The binder covers an exposed strand edge on nitrogen regulatory protein P-II from Bacillota, along with a partly charged sheet face and a neighbouring row of hydrophobic side chains. All structures and binding effects described here are computed, not measured.

Target sequence: MSDLIKIEIITRQKKFEELKEALNSIGVSGMTVTQVLGCGLQKGKTEIYRGAEYSIDLLPKVKIEIIVSEESADDIVSITRRICSTGNIGDGKIFISPIHRVIRIRTGEEGTDAL

Starting minibinder, 70 residues: GDEPRPGETSEARKARIIAQLREMRRKLEAAGIEVYLGDNDDEMPASLEAMNLAQLRVLYRALRKYLAAN

The two are predicted to dock like this:
């Protein structure tokens, strides 16, 4: 069983700075941030044109990737939900997956020592 | 485009639109932008192959519009 996990957070771009500061405050500083477009069937604007009945919104989102030990997962999930939750569709998702190996390229250190 | 072509089956049209969508996603990825299906908690199918033709056409037009504006 791996002691290390990847946490991927997809959420609203406007929540990023507050989330980043909160994660930094609990010692999470090594994160990879990617701009993403959130895509889904949205209620709101319905375009009826030649039989099309769907509305798809492309909304700017952010993806934050963090590699941590399993012990940090609950704290990160709790903080993320507190900061990013509005109760509305589009709050985002958190994906957690095991990481088999982490290797620091510079030193060859593995596992927690590579973080 | 997403319009039917002479002699094209429904399945061939769907496959063509999926290929065009994958190309548009690759262009966005090269610019540092990922497209996630269904990340807004909607009941959108999680893969292009699971989408029906009407859904694929609407997505095609949305991505084309986005790419044209950027």
């Amino acid at each position: 069983m791996s002691d290390l996990i990847k946490i991927e957070i997809i959420t609203r771009q406007k929540k990023f700075e507050e989330l980043k500061e909160a994660l930094n405050s609990i010692g999470v500083s090594g994160m990879t941030v990617t701009q993403v477009l959130g895509c889904g069937l949205q209620k709101g604007k319905t375009e009826i044109y030649r039989g099309a009945e769907y509305s798809i919104d492309l909304l700017p989102k952010v993806k934050i990737e963090i590699i941590v030990s399993e012990e940090s997962a609950d704290d990160i999930v709790s903080i993320t939900r507190r900061i990013c939750s509005t109760g509305n569709i589009g709050d985002g998702k958190i994906f957690i997956s095991p990481i088999h190996r982490v290797i620091r390229i510079r030193t060859g250190e593995e596992g927690t020592d590579a973080l | 485009g997403d319009e039917p072509r002479p002699g094209e089956t429904s399945e061939a049209r769907k496959a063509r639109i999926i290929a065009q969508l994958r190309e548009m996603r690759r262009k966005l990825e090269a610019a540092g932008i990922e497209v996630y299906l269904g990340d807004n908690d909607d009941e959108m199918p999680a893969s292009l192959e699971a989408m029906n033709l009407a859904q694929l056409r609407v997505l095609y037009r949305a991505l084309r519009k986005y790419l044209a504006a950027n």

The binder's strand, Glu34 to Tyr36, pairs through its backbone with target Gln35, Leu37 and Cys39. The following loop reaches target Lys61 and Lys93, while the binder's second helix lies across target Tyr54, Ile56 and Leu58.

## Mutant 1: D39S

In the presence of D39S, predicted binding appears diminished relative to the starting design. Binder Asp39, in the loop after the strand, rests against target Ile10 and Gly38. With serine there is no reliable placement of the binder, so contacts cannot explain the loss.

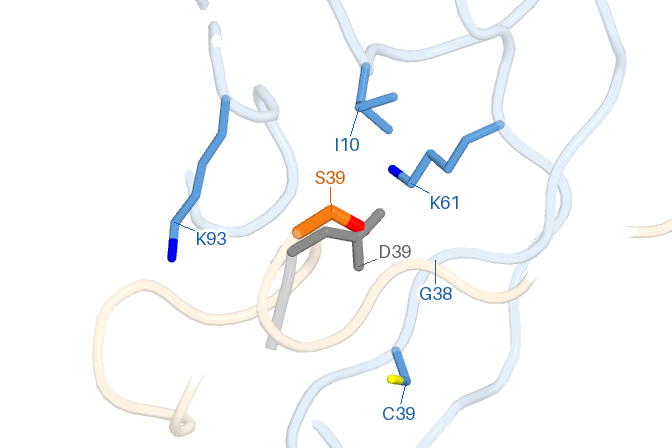
D39S near target Ile10, Gly38 and Lys93, with the old side chain gray, the new one orange and target residues blue. Throughout, dashed lines are the polar contacts of just the one model drawn; the text goes by what most predictions agree on, which may be fewer bonds.

## Mutant 2: P6E

With P6E, the binder is predicted to hold the target much as the starting design does. Neither residue at this loop position makes lasting target contact, though backbone hydrogen bonds shift elsewhere. Pro6 stays.

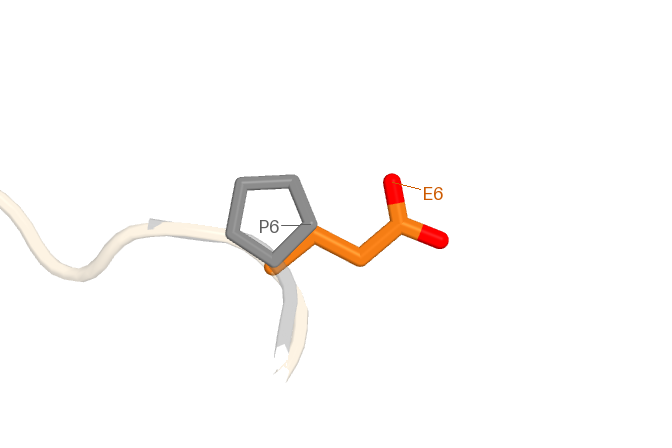
P6E, with the old binder laid onto the new pose and no target residue close enough to draw.

## Mutant 3: M44F

What M44F does to modelled binding is essentially nothing. Both loop side chains touch target Cys39 and Gly40, and phenylalanine exchanges target Leu41 for Ile56, plausibly an even hydrophobic trade. Met44 stays.

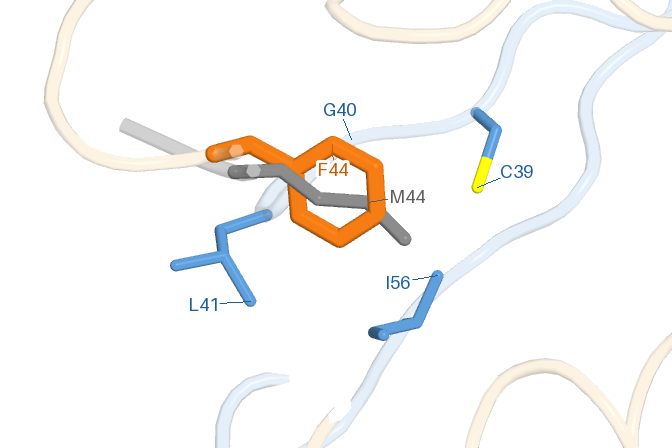
M44F beside target Cys39, Gly40, Leu41 and Ile56.

## Mutant 4: Y36R/R57M

Y36R/R57M on the target: a large predicted improvement. On the binder's strand, Arg36 keeps tyrosine's backbone pairing and its contacts with target Ile10 and Val36. It gains a salt bridge to target Glu8, while a hydrogen bond to target Lys63 gives way to a close approach of like charges.

Position 57, in the binder's second helix, has no steady target contact before or after. The salt bridge is the likelier cause, but this pair alone cannot assign credit. Both mutations enter the best design so far.

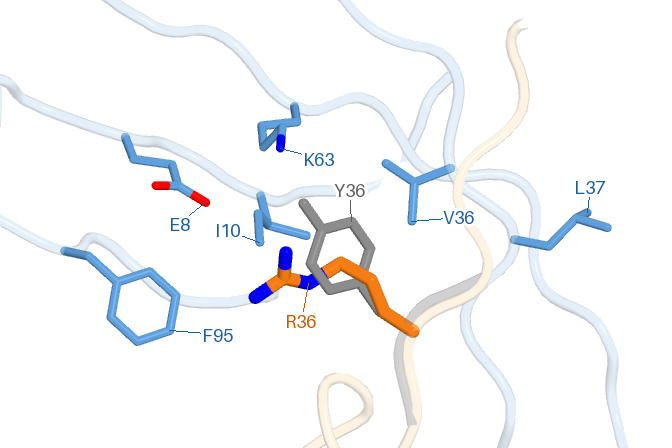
Y36R among target Glu8, Ile10, Val36 and Lys63.

## Mutant 5: D42F

In the presence of D42F, computed binding appears weaker than in the best design so far. Binder Asp42 touches target Gly40 and hydrogen-bonds to the Leu41 backbone. Phenylalanine reaches further, to target Gln42 and Ile89, but cannot make that bond, and the loop also loses its bonds to target Lys61 and Lys93. Added surface probably fails to repay the polar losses.

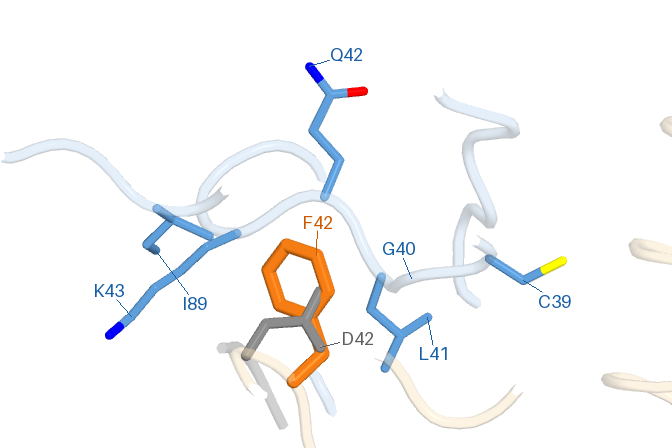
D42F near target Gly40, Leu41, Gln42 and Ile89.

## Mutant 6: E34D

With E34D, the binder is predicted to hold the target far more loosely. Aspartate retains the strand pairing and the salt bridge to target Lys63. Elsewhere some contacts form, while binder Met44 leaves target Cys39 and binder Ala54 leaves target Tyr54. The shorter side chain may pull the binder askew, but the contacts do not clearly explain so large a drop.

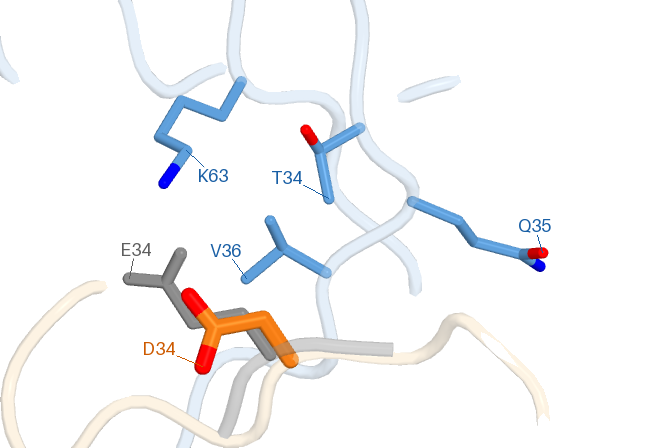
E34D beside target Gln35, Val36 and Lys63.

## Mutant 7: N52F

What N52F does to expected binding is reduce it sharply. Binder Asn52, in the loop before the second helix, only grazes target Tyr54, and the mutant has no dependable bound arrangement. Asparagine may support the start of the helix in a way a bulky ring cannot.

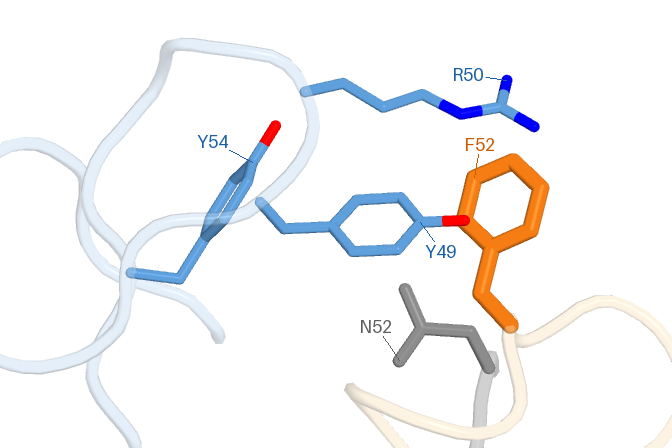
N52F near target Tyr49, Arg50 and Tyr54.

## Mutant 8: G38W/N40V

G38W/N40V on the target: a large predicted impairment. Binder Trp38 keeps glycine's backbone bond to target Lys93. Binder Val40 loses asparagine's hydrogen bonds to target Cys39 and Lys61 and makes only glancing contacts, while the strand loses its pairing with target Gln35. Lost polarity, added bulk or both could be responsible.

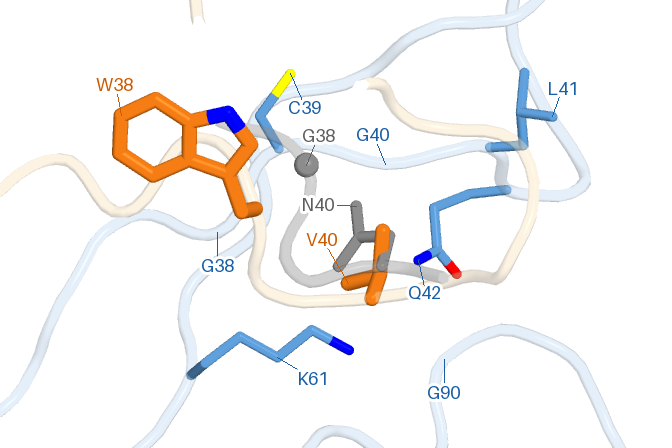
G38W/N40V near target Cys39, Gly40, Lys61 and Gly90.

## Mutant 9: E34P/N40R

In the presence of E34P/N40R, modelled binding appears greatly diminished, and no trustworthy complex emerges. Proline lacks both the backbone NH used in strand pairing and the charge that binder Glu34 offers target Lys63. Arginine at binder position 40 could also repel target Lys61, asparagine's former partner. Their effects cannot be separated.

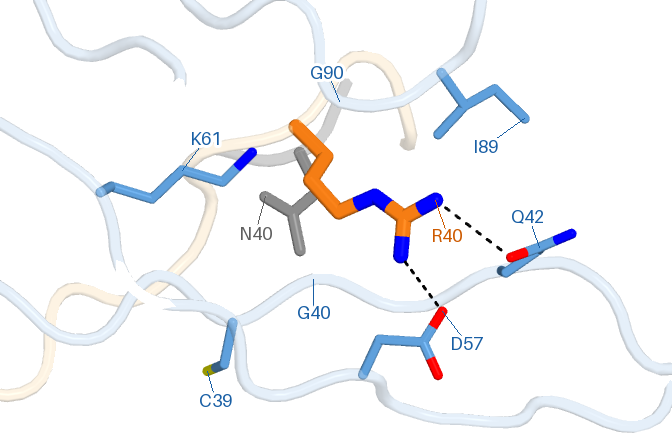
N40R near target Cys39, Gly40 and Lys61.

## Mutant 10: R36Y

With R36Y, the binder is expected to grip far more loosely than the best design so far. Tyrosine preserves the strand pairing and touches target Ile10, Val36 and Phe95, but the salt bridge to Glu8 disappears. Because binder Met57 remains, this reversal isolates Arg36 as important to the earlier gain. Its charge seems to suit this site despite nearby target Lys63.

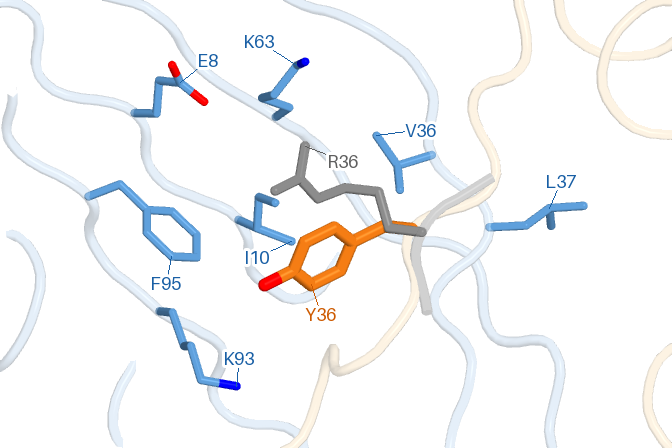
R36Y among target Glu8, Ile10, Lys63 and Phe95.

## Mutant 11: Q55M

What Q55M does to predicted binding is improve it. In the binder's second helix, Gln55 lies against target Tyr54; methionine keeps that contact and also reaches target Leu41. A flexible nonpolar side chain plausibly suits these neighbours better than an amide. Met55 is carried forward.

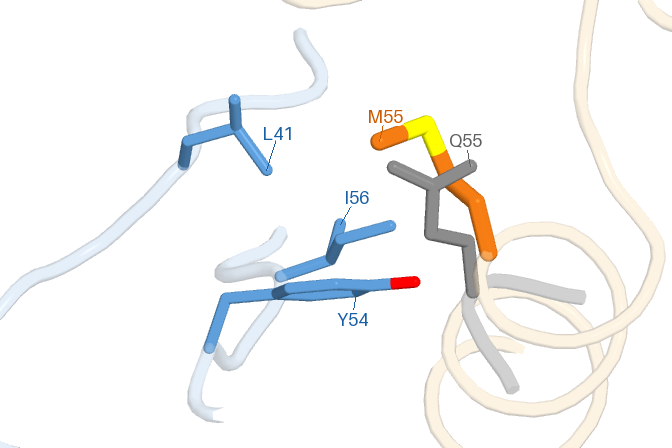
Q55M beside target Leu41, Tyr54 and Ile56.

## Mutant 12: V58A

V58A on the target: probable improvement, as modelled. On the same helix, alanine retains valine's contacts with target Tyr54 and Ile56 but drops Ser55. The hydrogen bond from binder Asn40 to target Lys61 also goes. No new contact explains the gain, though alanine's smaller size or greater helix preference might. Ala58 joins the best design so far.

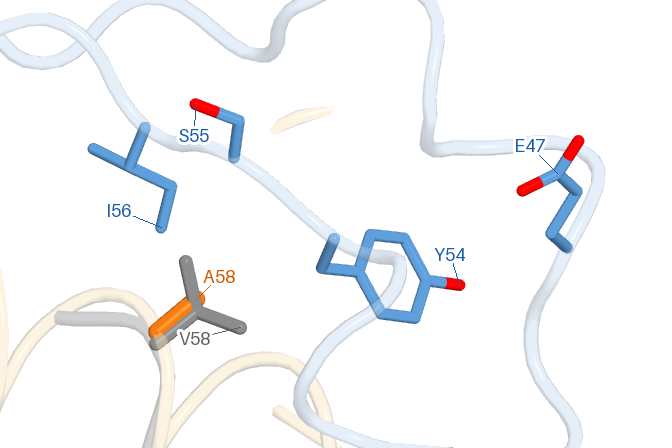
V58A beside target Tyr54, Ser55 and Ile56.

## Mutant 13: L21I

In the presence of L21I, computed binding appears unaffected. This conservative mutation sits in the binder's first helix, where neither side chain consistently meets the target. Leu21 stays.

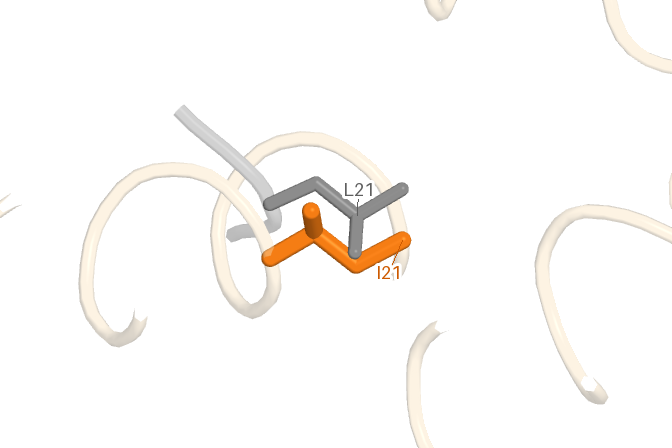
L21I, with no target residue close enough to draw.

## Mutant 14: Y66W

With Y66W, predicted binding is about level with the best design so far. Either ring on the second helix covers target Leu37 and Leu58, suggesting that tyrosine already supplies enough aromatic surface. Tyr66 stays.

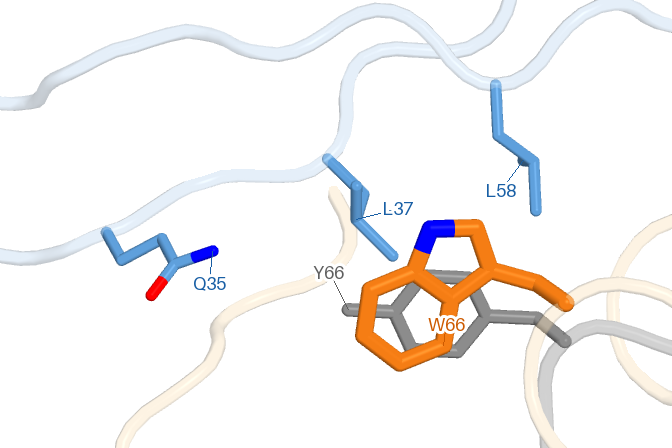
Y66W near target Gln35, Leu37 and Leu58.

## Mutant 15: N52W/A54M

What N52W/A54M does to modelled binding is reduce it greatly. Beforehand, binder Asn52 brushes target Tyr54 and binder Ala54 sits against it; afterwards, the binder cannot be placed with confidence. The result echoes N52F and casts suspicion on the ring at 52, although methionine may contribute.

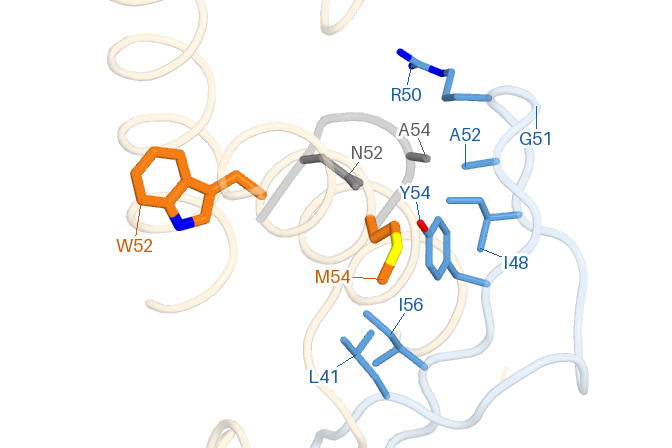
N52W/A54M near target Ile48, Arg50, Tyr54 and Ile56.

## Mutant 16: N52T/M55Q

N52T/M55Q on the target: a probable wash in predicted binding. Binder Thr52 loses the faint contact with target Tyr54, while methionine and glutamine at binder position 55 both touch only that tyrosine here. Threonine might offset the loss of methionine, or methionine's advantage may have faded after V58A. Neither mutation is kept.

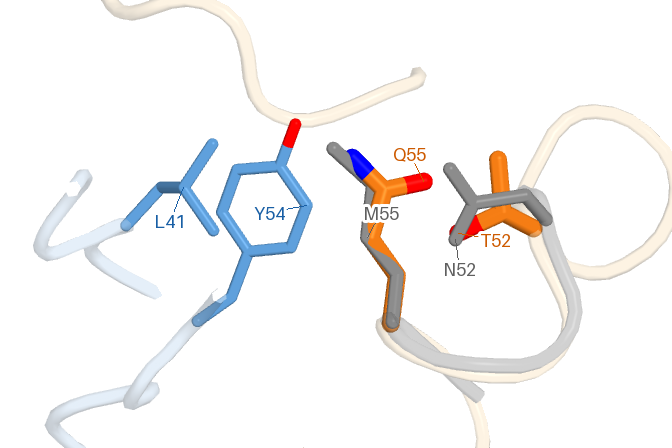
N52T/M55Q near target Leu41 and Tyr54.

## Mutant 17: L63H

In the presence of L63H, predicted binding appears much diminished. Histidine on the second helix still meets target Leu58, as leucine does, but binder Ala62 loses that contact and binder Ile33 and Glu34 part from target Gln35. Despite some new contacts elsewhere, a polar ring probably unsettles this hydrophobic patch.

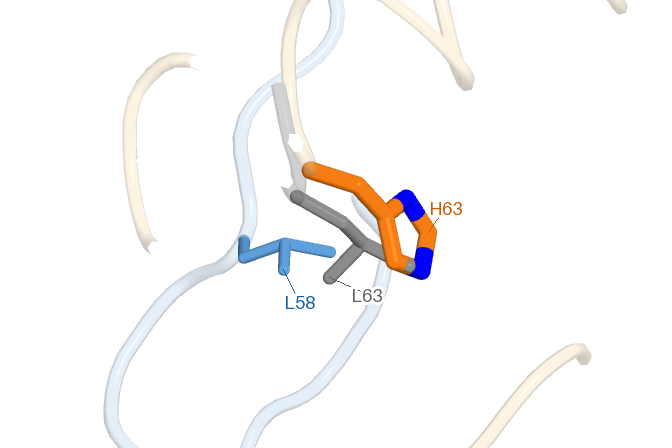
L63H beside target Leu58.

## The resulting design

The best design overall carries Y36R/Q55M/R57M/V58A and is predicted to bind far better than the start, with a confidently modelled interface.

Final sequence: GDEPRPGETSEARKARIIAQLREMRRKLEAAGIEVRLGDNDDEMPASLEAMNLAMLMALYRALRKYLAAN

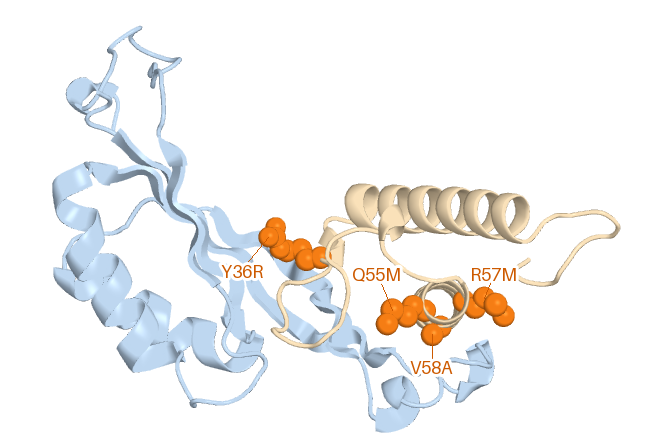
The whole final complex, with the target pale blue, the binder pale orange and side chains that differ from the start as orange spheres.

## What this target wants

The predictions favor a binder strand paired with target Gln35, Leu37 and Cys39, carrying glutamate at 34 to reach target Lys63 and arginine at 36 over target Ile10 and Val36. The preference for arginine is firmer than its explanation, since the salt bridge to target Glu8 is not seen in the final model.

Along target Tyr54, Ile56 and Leu58, they favor a largely nonpolar helix face on the binder: a small alanine at 58, leucine at 63 and tyrosine or tryptophan at 66. Methionine at 55 helps in at least one background. In the binder's loops, they favor keeping Asp39, Asp42 and a small polar residue at 52, while position 44 accepts methionine or phenylalanine.

The changes to avoid in the binder, as modelled, are shortening Glu34, returning to tyrosine at 36, placing aromatic rings at 42 or 52, and putting histidine at 63. Gly38, Asn40 and Ala54 are also best retained, though that evidence comes only from paired mutations.